Interviewer: What is the target, and where does the antibody sit on it?

Designer: It is a bacterial protein containing a cold-shock domain. The modelled site spans several strands, a short helix and neighbouring loops. Every structure and binding effect discussed here is computed, not measured.

Interviewer: The target sequence is: MATQSGTVKWFNAERGFGFVVPDDDGADLLVERVDLLEQRDDRLLRQGRRVDFEVVVGAKGPQARRVRRPVDSLDGECFG

The starting antibody Fv is: VH: QITLKESGPTLVKPTQTLTLTCTFSGFSLDESIVGVSWIRQPPGKALEWLASILPNDYKGYNPSLKSRLTVTKDTSKNQVVLTMTNMDPVDTATYYCARIDLEGFDYWGQGTLVTVSS VL: DIQMTQSPSSLSTSVGDRVTITCRASQDIDIYLAWYQQKPGKAPKLLIYDADKLQSGVASRFSGSGSGTDFTFTISSLQPEDVATYFCQQSYDVPSTFGQGTKLEIK

Predicted starting complex, target first:
Amino acid sequence: MATQSGTVKWFNAERGFGFVVPDDDGADLLVERVDLLEQRDDRLLRQGRRVDFEVVVGAKGPQARRVRRPVDSLDGECFG
Amino acid sequence: QITLKESGPTLVKPTQTLTLTCTFSGFSLDESIVGVSWIRQPPGKALEWLASILPNDYKGYNPSLKSRLTVTKDTSKNQVVLTMTNMDPVDTATYYCARIDLEGFDYWGQGTLVTVSS
Amino acid sequence: DIQMTQSPSSLSTSVGDRVTITCRASQDIDIYLAWYQQKPGKAPKLLIYDADKLQSGVASRFSGSGSGTDFTFTISSLQPEDVATYFCQQSYDVPSTFGQGTKLEIK
């Protein structure tokens, strides 16, 4: 699956799901806590954050899988 | 209490169109994340996912059957309708509707056996 | 389509025994795997989701593990009411696909 990029629209931490707006103007993508690649930690999914992901169309509709920090993101990588 | 129930014909002739209705209660298709799916099980065989429909009108179909399937909803009646064209004896199966949520297919109807024969 | 292969196809064992059923996916499906129980004439019941998470209301003797392509379902101590067919389901990609099932019986 090809890597795509997009922007977190919103994420509800209590309910464990939210949506990402893909850069290619496709439909909003469902993202669940389990779809986060590294820690299953929803801090990555604050509104407006840039993310990389793979798109799958499943029984629950279009979804973002393996959601992660963009390769070129310095804000989350540098001093953490 | 969440319930789903399938209704429709139990006997269909080859080439006819099957129409099944799923009537559910305890949840609504105007909420953002829960949907209804159709799954069938031929006697003695594995379950096969057919279609899903979500509150935002997303409709997913099994690619192997997509040309034969249509799923629609009537949110005010809490109903989902599956239509499957050009039925064949190999389509004989128990047809289930199920709620799809974050965890998967978490509530199922009792199923209805549809027999396709001359 | 992603093929799901279960092993064994049937199993006969005694009350109190540990039961292990395996499921292998034809490609990497990460953790997007569920386990269902189906008794004769009944609809399936969801037991395990996301490979290892117990569904609400399901007895703790049921568990799951694995990731990638190889998954295991375990009943820690078989009870008489556990006689059923068990099957896995991948929800990684469309079409969602199911294993052929493992029929569990008591000796």
């Amino acid at each position: 699956m090809a890597t795509q990029s997009g922007t977190v629209k919103w994420f509800n931490a209590e309910r464990g799901f939210g949506f990402v707006v893909p850069d290619d103007d496709g439909a909003d993508l469902l993202v669940e806590r389990v779809d986060l690649l590294e820690q299953r930690d929803d801090r990555l999914l604050r509104q407006g954050r840039r993310v990389d992901f793979e798109v799958v169309v499943g029984a629950k509709g279009p979804q973002a899988r393996r959601v992660r920090r963009p390769v070129d993101s310095l804000d989350g990588e540098c001093f953490g | 209490q969440i319930t789903l129930k399938e209704s429709g014909p139990t006997l269909v002739k080859p080439t006819q169109t099957l129409t099944l209705t799923c009537t559910f209660s305890g949840f609504s298709l105007d909420e953002s994340i829960v949907g209804v799916s159709w799954i069938r099980q031929p006697p003695g065989k594995a379950l096969e996912w057919l279609a899903s429909i979500l509150p935002n009108d997303y409709k997913g179909y099994n690619p192997s059957l997509k040309s034969r399937l249509t799923v629609t909803k009537d949110t005010s009646k809490n109903q989902v309708v599956l239509t499957m064209t050009n039925m064949d004896p190999v389509d004989t199966a128990t047809y289930y509707c199920a709620r799809i949520d974050l965890e998967g297919f978490d509530y199922w109807g009792q199923g209805t056996l549809v027999t396709v024969s001359s | 389509d992603i093929q799901m292969t279960q092993s064994p196809s049937s199993l006969s064992t005694s009350v109190g025994d540990r039961v292990t059923i395996t499921c292998r996916a034809s490609q990497d499906i990460d953790i997007y795997l569920a386990w269902y129980q189906q008794k004769p004439g009944k609809a399936p019941k969801l037991l395990i989701y996301d490979a290892d998470k117990l569904q609400s209301g399901v007895a703790s003797r049921f568990s799951g593990s694995g990731s990638g392509t190889d998954f295991t379902f375990t009943i820690s101590s078989l009870q008489p009411e556990d006689v059923a067919t068990y099957f896995c389901q991948q929800s990684y990609d469309v079409p969602s696909t199911f294993g052929q099932g493992t029929k569990l019986e008591i000796k």

How do we tell the chains apart?

Designer: H: and L: mark the antibody's heavy and light chains, each numbered sequentially. Target residues have no prefix. Each mutant is compared with the parent sequence, the best design so far.

Interviewer: What does H:p.Ser32Ile do in CDR-H1?

Designer: It ranks about the same, so serine stays. Serine only grazes Phe17, whereas isoleucine lies against Trp10, Phe17 and Phe19. A hydrophobic side chain suits those rings, yet the added contact brings no clear benefit.

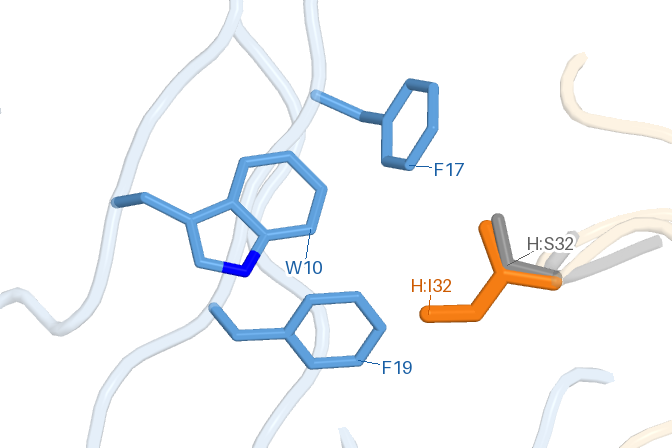
H:p.Ser32Ile near Trp10, Phe17 and Phe19, with the old side chain gray, the new one orange and target residues blue. Only one of the repeated predictions is pictured each time, with dashes for its possible hydrogen bonds; only those that persist from model to model count as bonds in the text.

Interviewer: And H:p.Ser52Leu/H:p.Tyr58Leu in CDR-H2?

Designer: Predicted affinity is far lower, and the pair is dropped. In the parent sequence, H:Ser52 and H:Tyr58 hydrogen-bond to the backbone of Ala59 and Gly58 respectively, and the tyrosine rests on Val57, Gly61 and Pro62. Leucine side chains cannot make such bonds, but the mutant cannot be placed reliably, and neither substitution can be singled out.

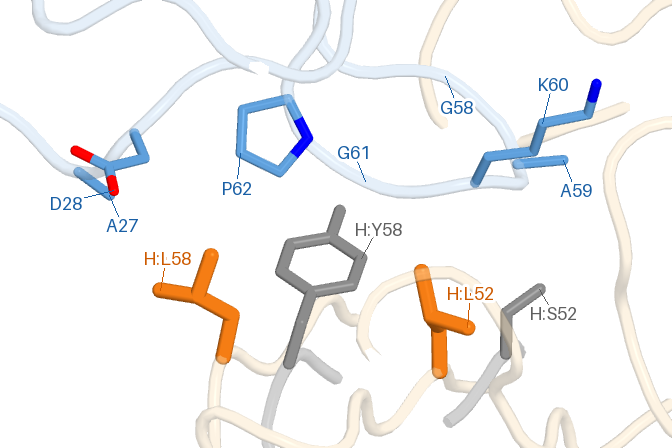
H:p.Ser52Leu/H:p.Tyr58Leu beside the target stretch from Gly58 to Pro62.

Interviewer: How about H:p.Asp101Glu in CDR-H3?

Designer: Computed binding holds steady, and aspartate remains. Either acid only brushes Lys60. Elsewhere, H:Leu102 gains contact with Leu30 while H:Leu54 loses Lys60.

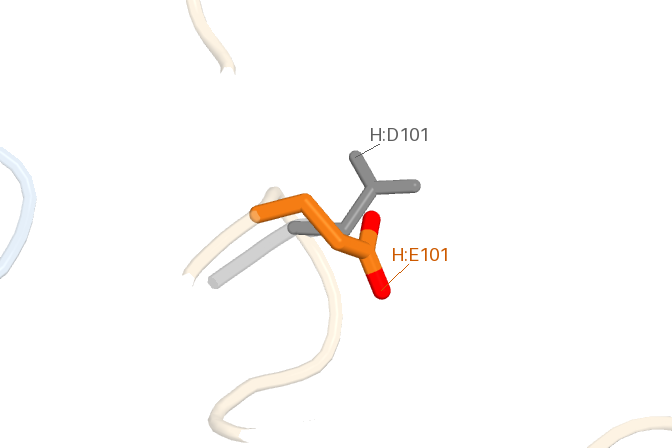
H:p.Asp101Glu, with no target residue close enough to draw.

Interviewer: What happens with H:p.Ser32Trp?

Designer: It is computed to be neutral and is not kept. Tryptophan trades serine's faint touch on Phe17 for packing against Trp10 and Phe19. As with isoleucine, reaching the aromatic patch from here appears insufficient.

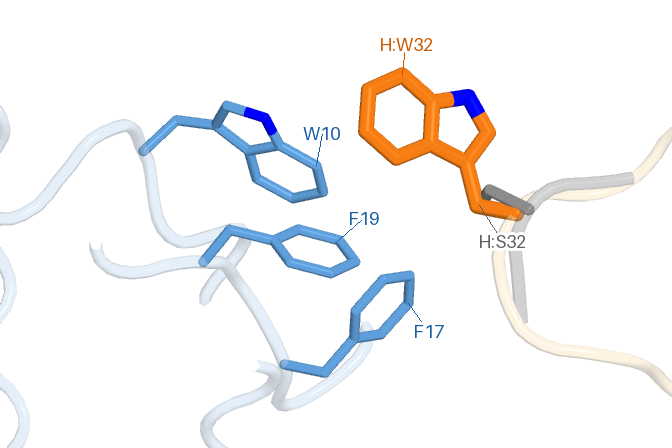
H:p.Ser32Trp with Trp10, Phe17 and Phe19.

Interviewer: And L:p.Tyr92Phe in CDR-L3?

Designer: The ranking hardly moves, so tyrosine stays. Both rings touch Met1, and the hydrogen bond to Arg65 survives because it comes from the antibody backbone. The hydroxyl seems dispensable.

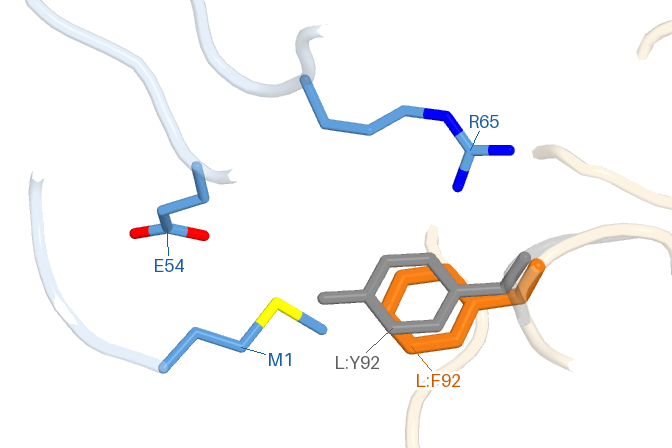
L:p.Tyr92Phe with Met1, Glu54 and Arg65.

Interviewer: What about H:p.Ser32Ala?

Designer: Predicted affinity is similar, and the parent sequence stands. Alanine, like serine, scarcely reaches Phe17, while L:Tyr32 picks up Val34. This heavy-chain position apparently tolerates small and large side chains.

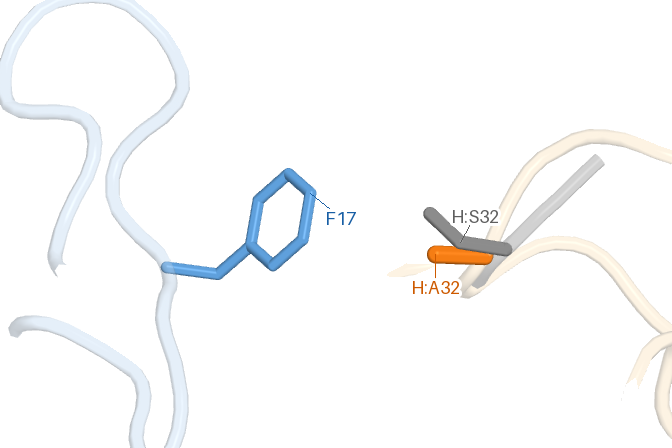
H:p.Ser32Ala beside Phe17.

Interviewer: How does H:p.Ser32Ile/H:p.Pro55Trp fare?

Designer: It ranks better and becomes the parent sequence. H:Ile32 meets Trp10 in place of serine's slight contact with Phe17. In CDR-H2, proline has no stable partner, but H:Trp55 settles against Phe19. H:Leu102 also gains Leu30. Since isoleucine alone is neutral, the tryptophan's aromatic packing probably matters, though it may need the isoleucine alongside.

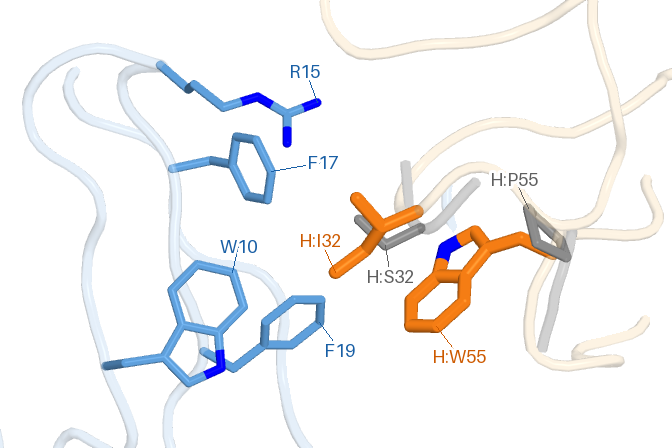
H:p.Ser32Ile/H:p.Pro55Trp with Trp10, Arg15, Phe17 and Phe19.

Interviewer: What does L:p.Asp93Glu do in CDR-L3?

Designer: Computed binding is about level, so it is set aside. Aspartate skims Val56; the longer acid also skims Val57, Gly58 and Arg65 without forming a salt bridge. L:Val94 gains a backbone hydrogen bond with Val57, while H:Trp49 and H:Ser52 lose hold of Ala59.

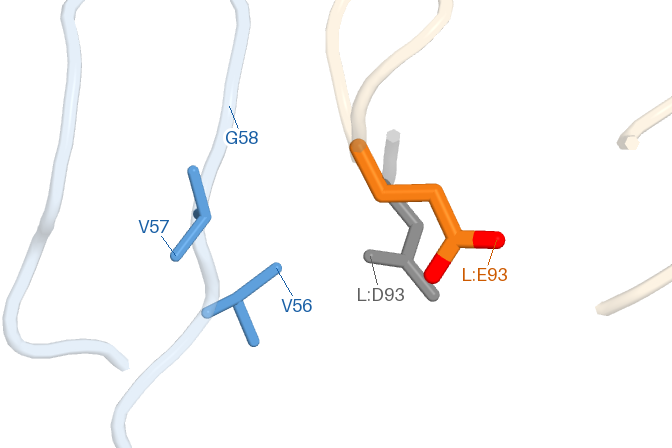
L:p.Asp93Glu with Val56, Val57 and Gly58.

Interviewer: And H:p.Tyr58Phe?

Designer: It ranks alongside the parent sequence, which keeps tyrosine. The hydrogen bond to Gly58 disappears, but the ring still covers Val57, Gly61 and Pro62. That suggests the ring contributes more than the hydroxyl.

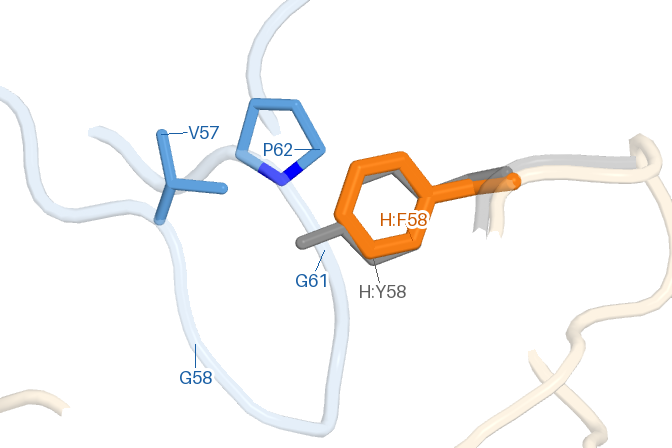
H:p.Tyr58Phe with Val57, Gly58, Gly61 and Pro62.

Interviewer: What comes of H:p.Ile32Val/L:p.Tyr32Leu?

Designer: The pair is computed to be unfavorable and is discarded. H:Val32 contacts Phe17 instead of Trp10. In CDR-L1, leucine retains Arg65 and reaches Val34 but gives up tyrosine's hydrogen bond to Asp35. Other contacts shift too, with gains at Val56 and Val57 and losses that include Gly58 and Leu30. The missing Asp35 bond is a plausible cause, but the substitutions are not separated.

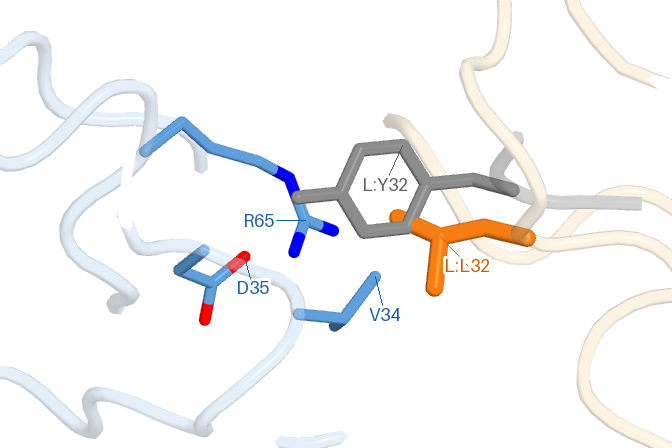
L:p.Tyr32Leu with Val34, Asp35 and Arg65.

Interviewer: How about H:p.Leu102Asp in CDR-H3?

Designer: Computed binding goes down sharply, so leucine stays. It nestles against Phe17, Leu30 and Glu32, with its backbone bonded to Lys60. The mutant has no trustworthy bound arrangement, but a negative charge would probably be costly beside hydrophobic residues and another acid.

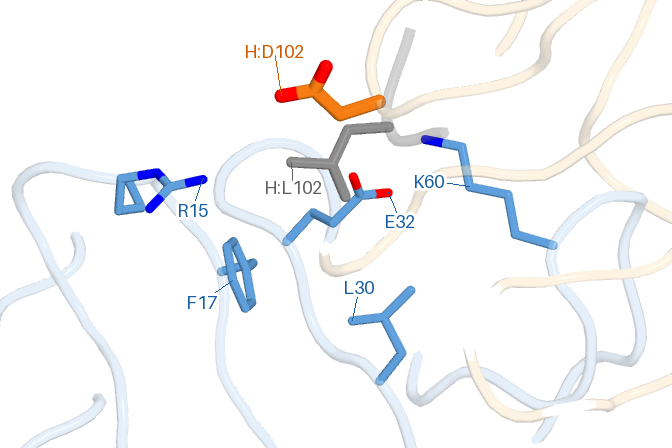
H:p.Leu102Asp with Arg15, Phe17, Leu30, Glu32 and Lys60.

Interviewer: And H:p.Ile100Ala/L:p.Tyr92Phe?

Designer: This mutant ranks far worse and is not carried forward. In CDR-H3, alanine loses isoleucine's packing against Ala59 and Lys60, and the hydrogen bonds from H:Ser52 and H:Tyr58 to that target loop vanish too. L:Phe92 keeps its backbone bond to Arg65. Because that substitution is neutral alone in the starting design, the shortened H:100 is the likelier cause.

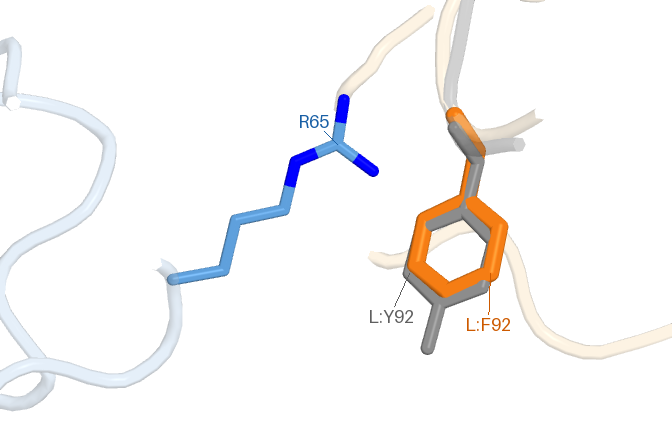
L:p.Tyr92Phe beside Arg65.

Interviewer: What happens with L:p.Asp30Ser/L:p.Asp93Ile?

Designer: Predicted affinity is higher, and both enter the parent sequence. In CDR-L1, L:Asp30 has no persistent contact at this stage, and serine just brushes Val34. L:Ile93 packs against Val56, which aspartate only skims, a sensible hydrophobic match. L:Tyr32 also gains Val34 and a hydrogen bond to Glu32, while H:Trp49 and H:Ser52 release Ala59. Either substitution, or both, could be responsible.

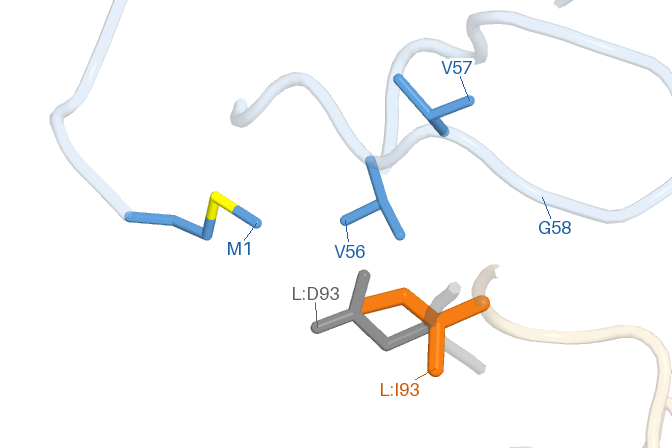
L:p.Asp93Ile with Met1, Val56, Val57 and Gly58.

Interviewer: What about L:p.Ser96Val in CDR-L3?

Designer: Computed binding goes up, and valine is carried forward. Serine hardly reaches Ala59, whereas valine sits against it. A slightly larger, nonpolar side chain probably fills the space beside alanine's methyl group better.

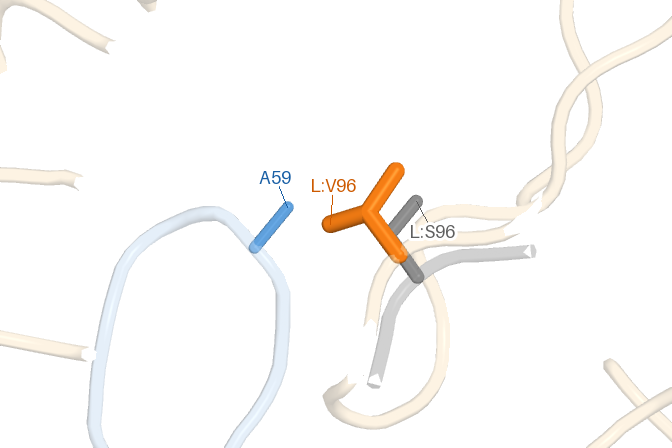
L:p.Ser96Val beside Ala59.

Interviewer: How does L:p.Tyr32Asn fare?

Designer: It ranks worse, so tyrosine remains. Tyrosine hydrogen-bonds to Glu32 and Asp35 and lies against them, Val34 and Arg65. Asparagine manages only glancing contact with the latter two. New contacts from H:Ile32 to Phe17 and from L:Ser91 to Arg65 do not compensate. Polarity without reach seems inadequate here.

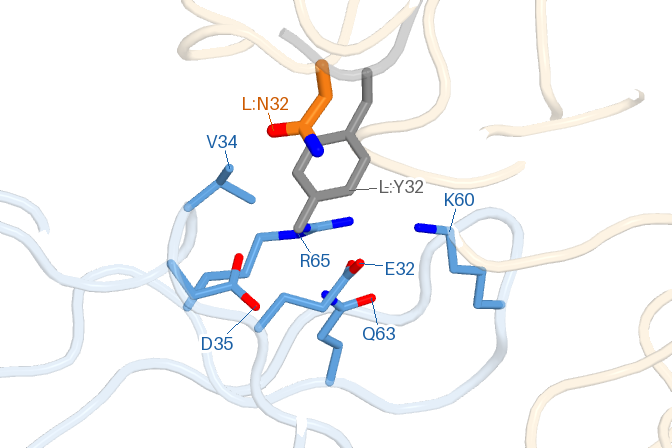
L:p.Tyr32Asn with target residues including Glu32, Val34, Asp35 and Arg65.

Interviewer: And H:p.Ile33Tyr/H:p.Ile100Tyr?

Designer: Predicted affinity is lower, and both isoleucines stay. In CDR-H1, H:Ile33 touches Phe17, Phe19 and Leu30; tyrosine keeps Leu30 and reaches Lys60 but leaves both rings. H:Tyr100 still meets Ala59 and Lys60. Lost aromatic contact or crowding by either tyrosine could explain the decline.

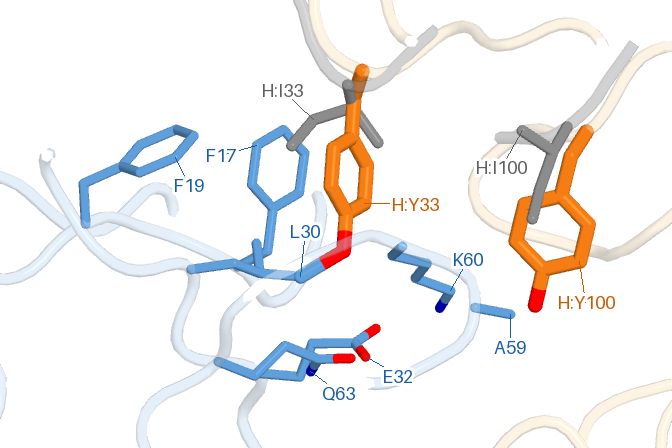
H:p.Ile33Tyr/H:p.Ile100Tyr with target residues including Phe17, Phe19, Leu30, Ala59 and Lys60.

Interviewer: Which design is best overall?

Designer: The one carrying H:p.Ser32Ile/H:p.Pro55Trp/L:p.Asp30Ser/L:p.Asp93Ile/L:p.Ser96Val. It ranks far better than the start, and its interface is predicted with confidence.

Its sequence is: VH: QITLKESGPTLVKPTQTLTLTCTFSGFSLDEIIVGVSWIRQPPGKALEWLASILWNDYKGYNPSLKSRLTVTKDTSKNQVVLTMTNMDPVDTATYYCARIDLEGFDYWGQGTLVTVSS VL: DIQMTQSPSSLSTSVGDRVTITCRASQDISIYLAWYQQKPGKAPKLLIYDADKLQSGVASRFSGSGSGTDFTFTISSLQPEDVATYFCQQSYIVPVTFGQGTKLEIK

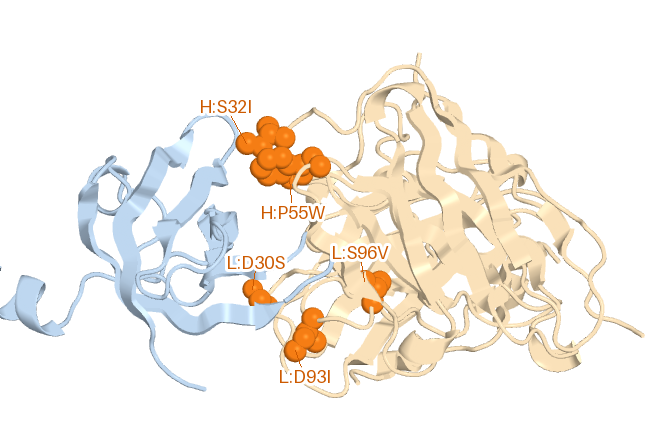
The final complex, with the target pale blue, the antibody pale orange and side chains that differ from the start as orange spheres.

Interviewer: What does this target want from a binder?

Designer: The predictions favor hydrophobic cover over Trp10, Phe17, Phe19 and Leu30, supplied by H:Ile33, H:Trp55, H:Leu102 and the more permissive H:32. Along the stretch from Val56 to Pro62, they favor an aromatic ring at H:58 and branched nonpolar side chains at H:100, L:96 and probably L:93. Near Glu32 and Asp35, they prefer L:Tyr32, which combines reach with a hydrogen-bonding hydroxyl.

They argue against aspartate at H:102, a shorter side chain at L:32 and probably alanine at H:100. Paired leucines at H:52 and H:58 and paired tyrosines at H:33 and H:100 are also computed to be unfavorable.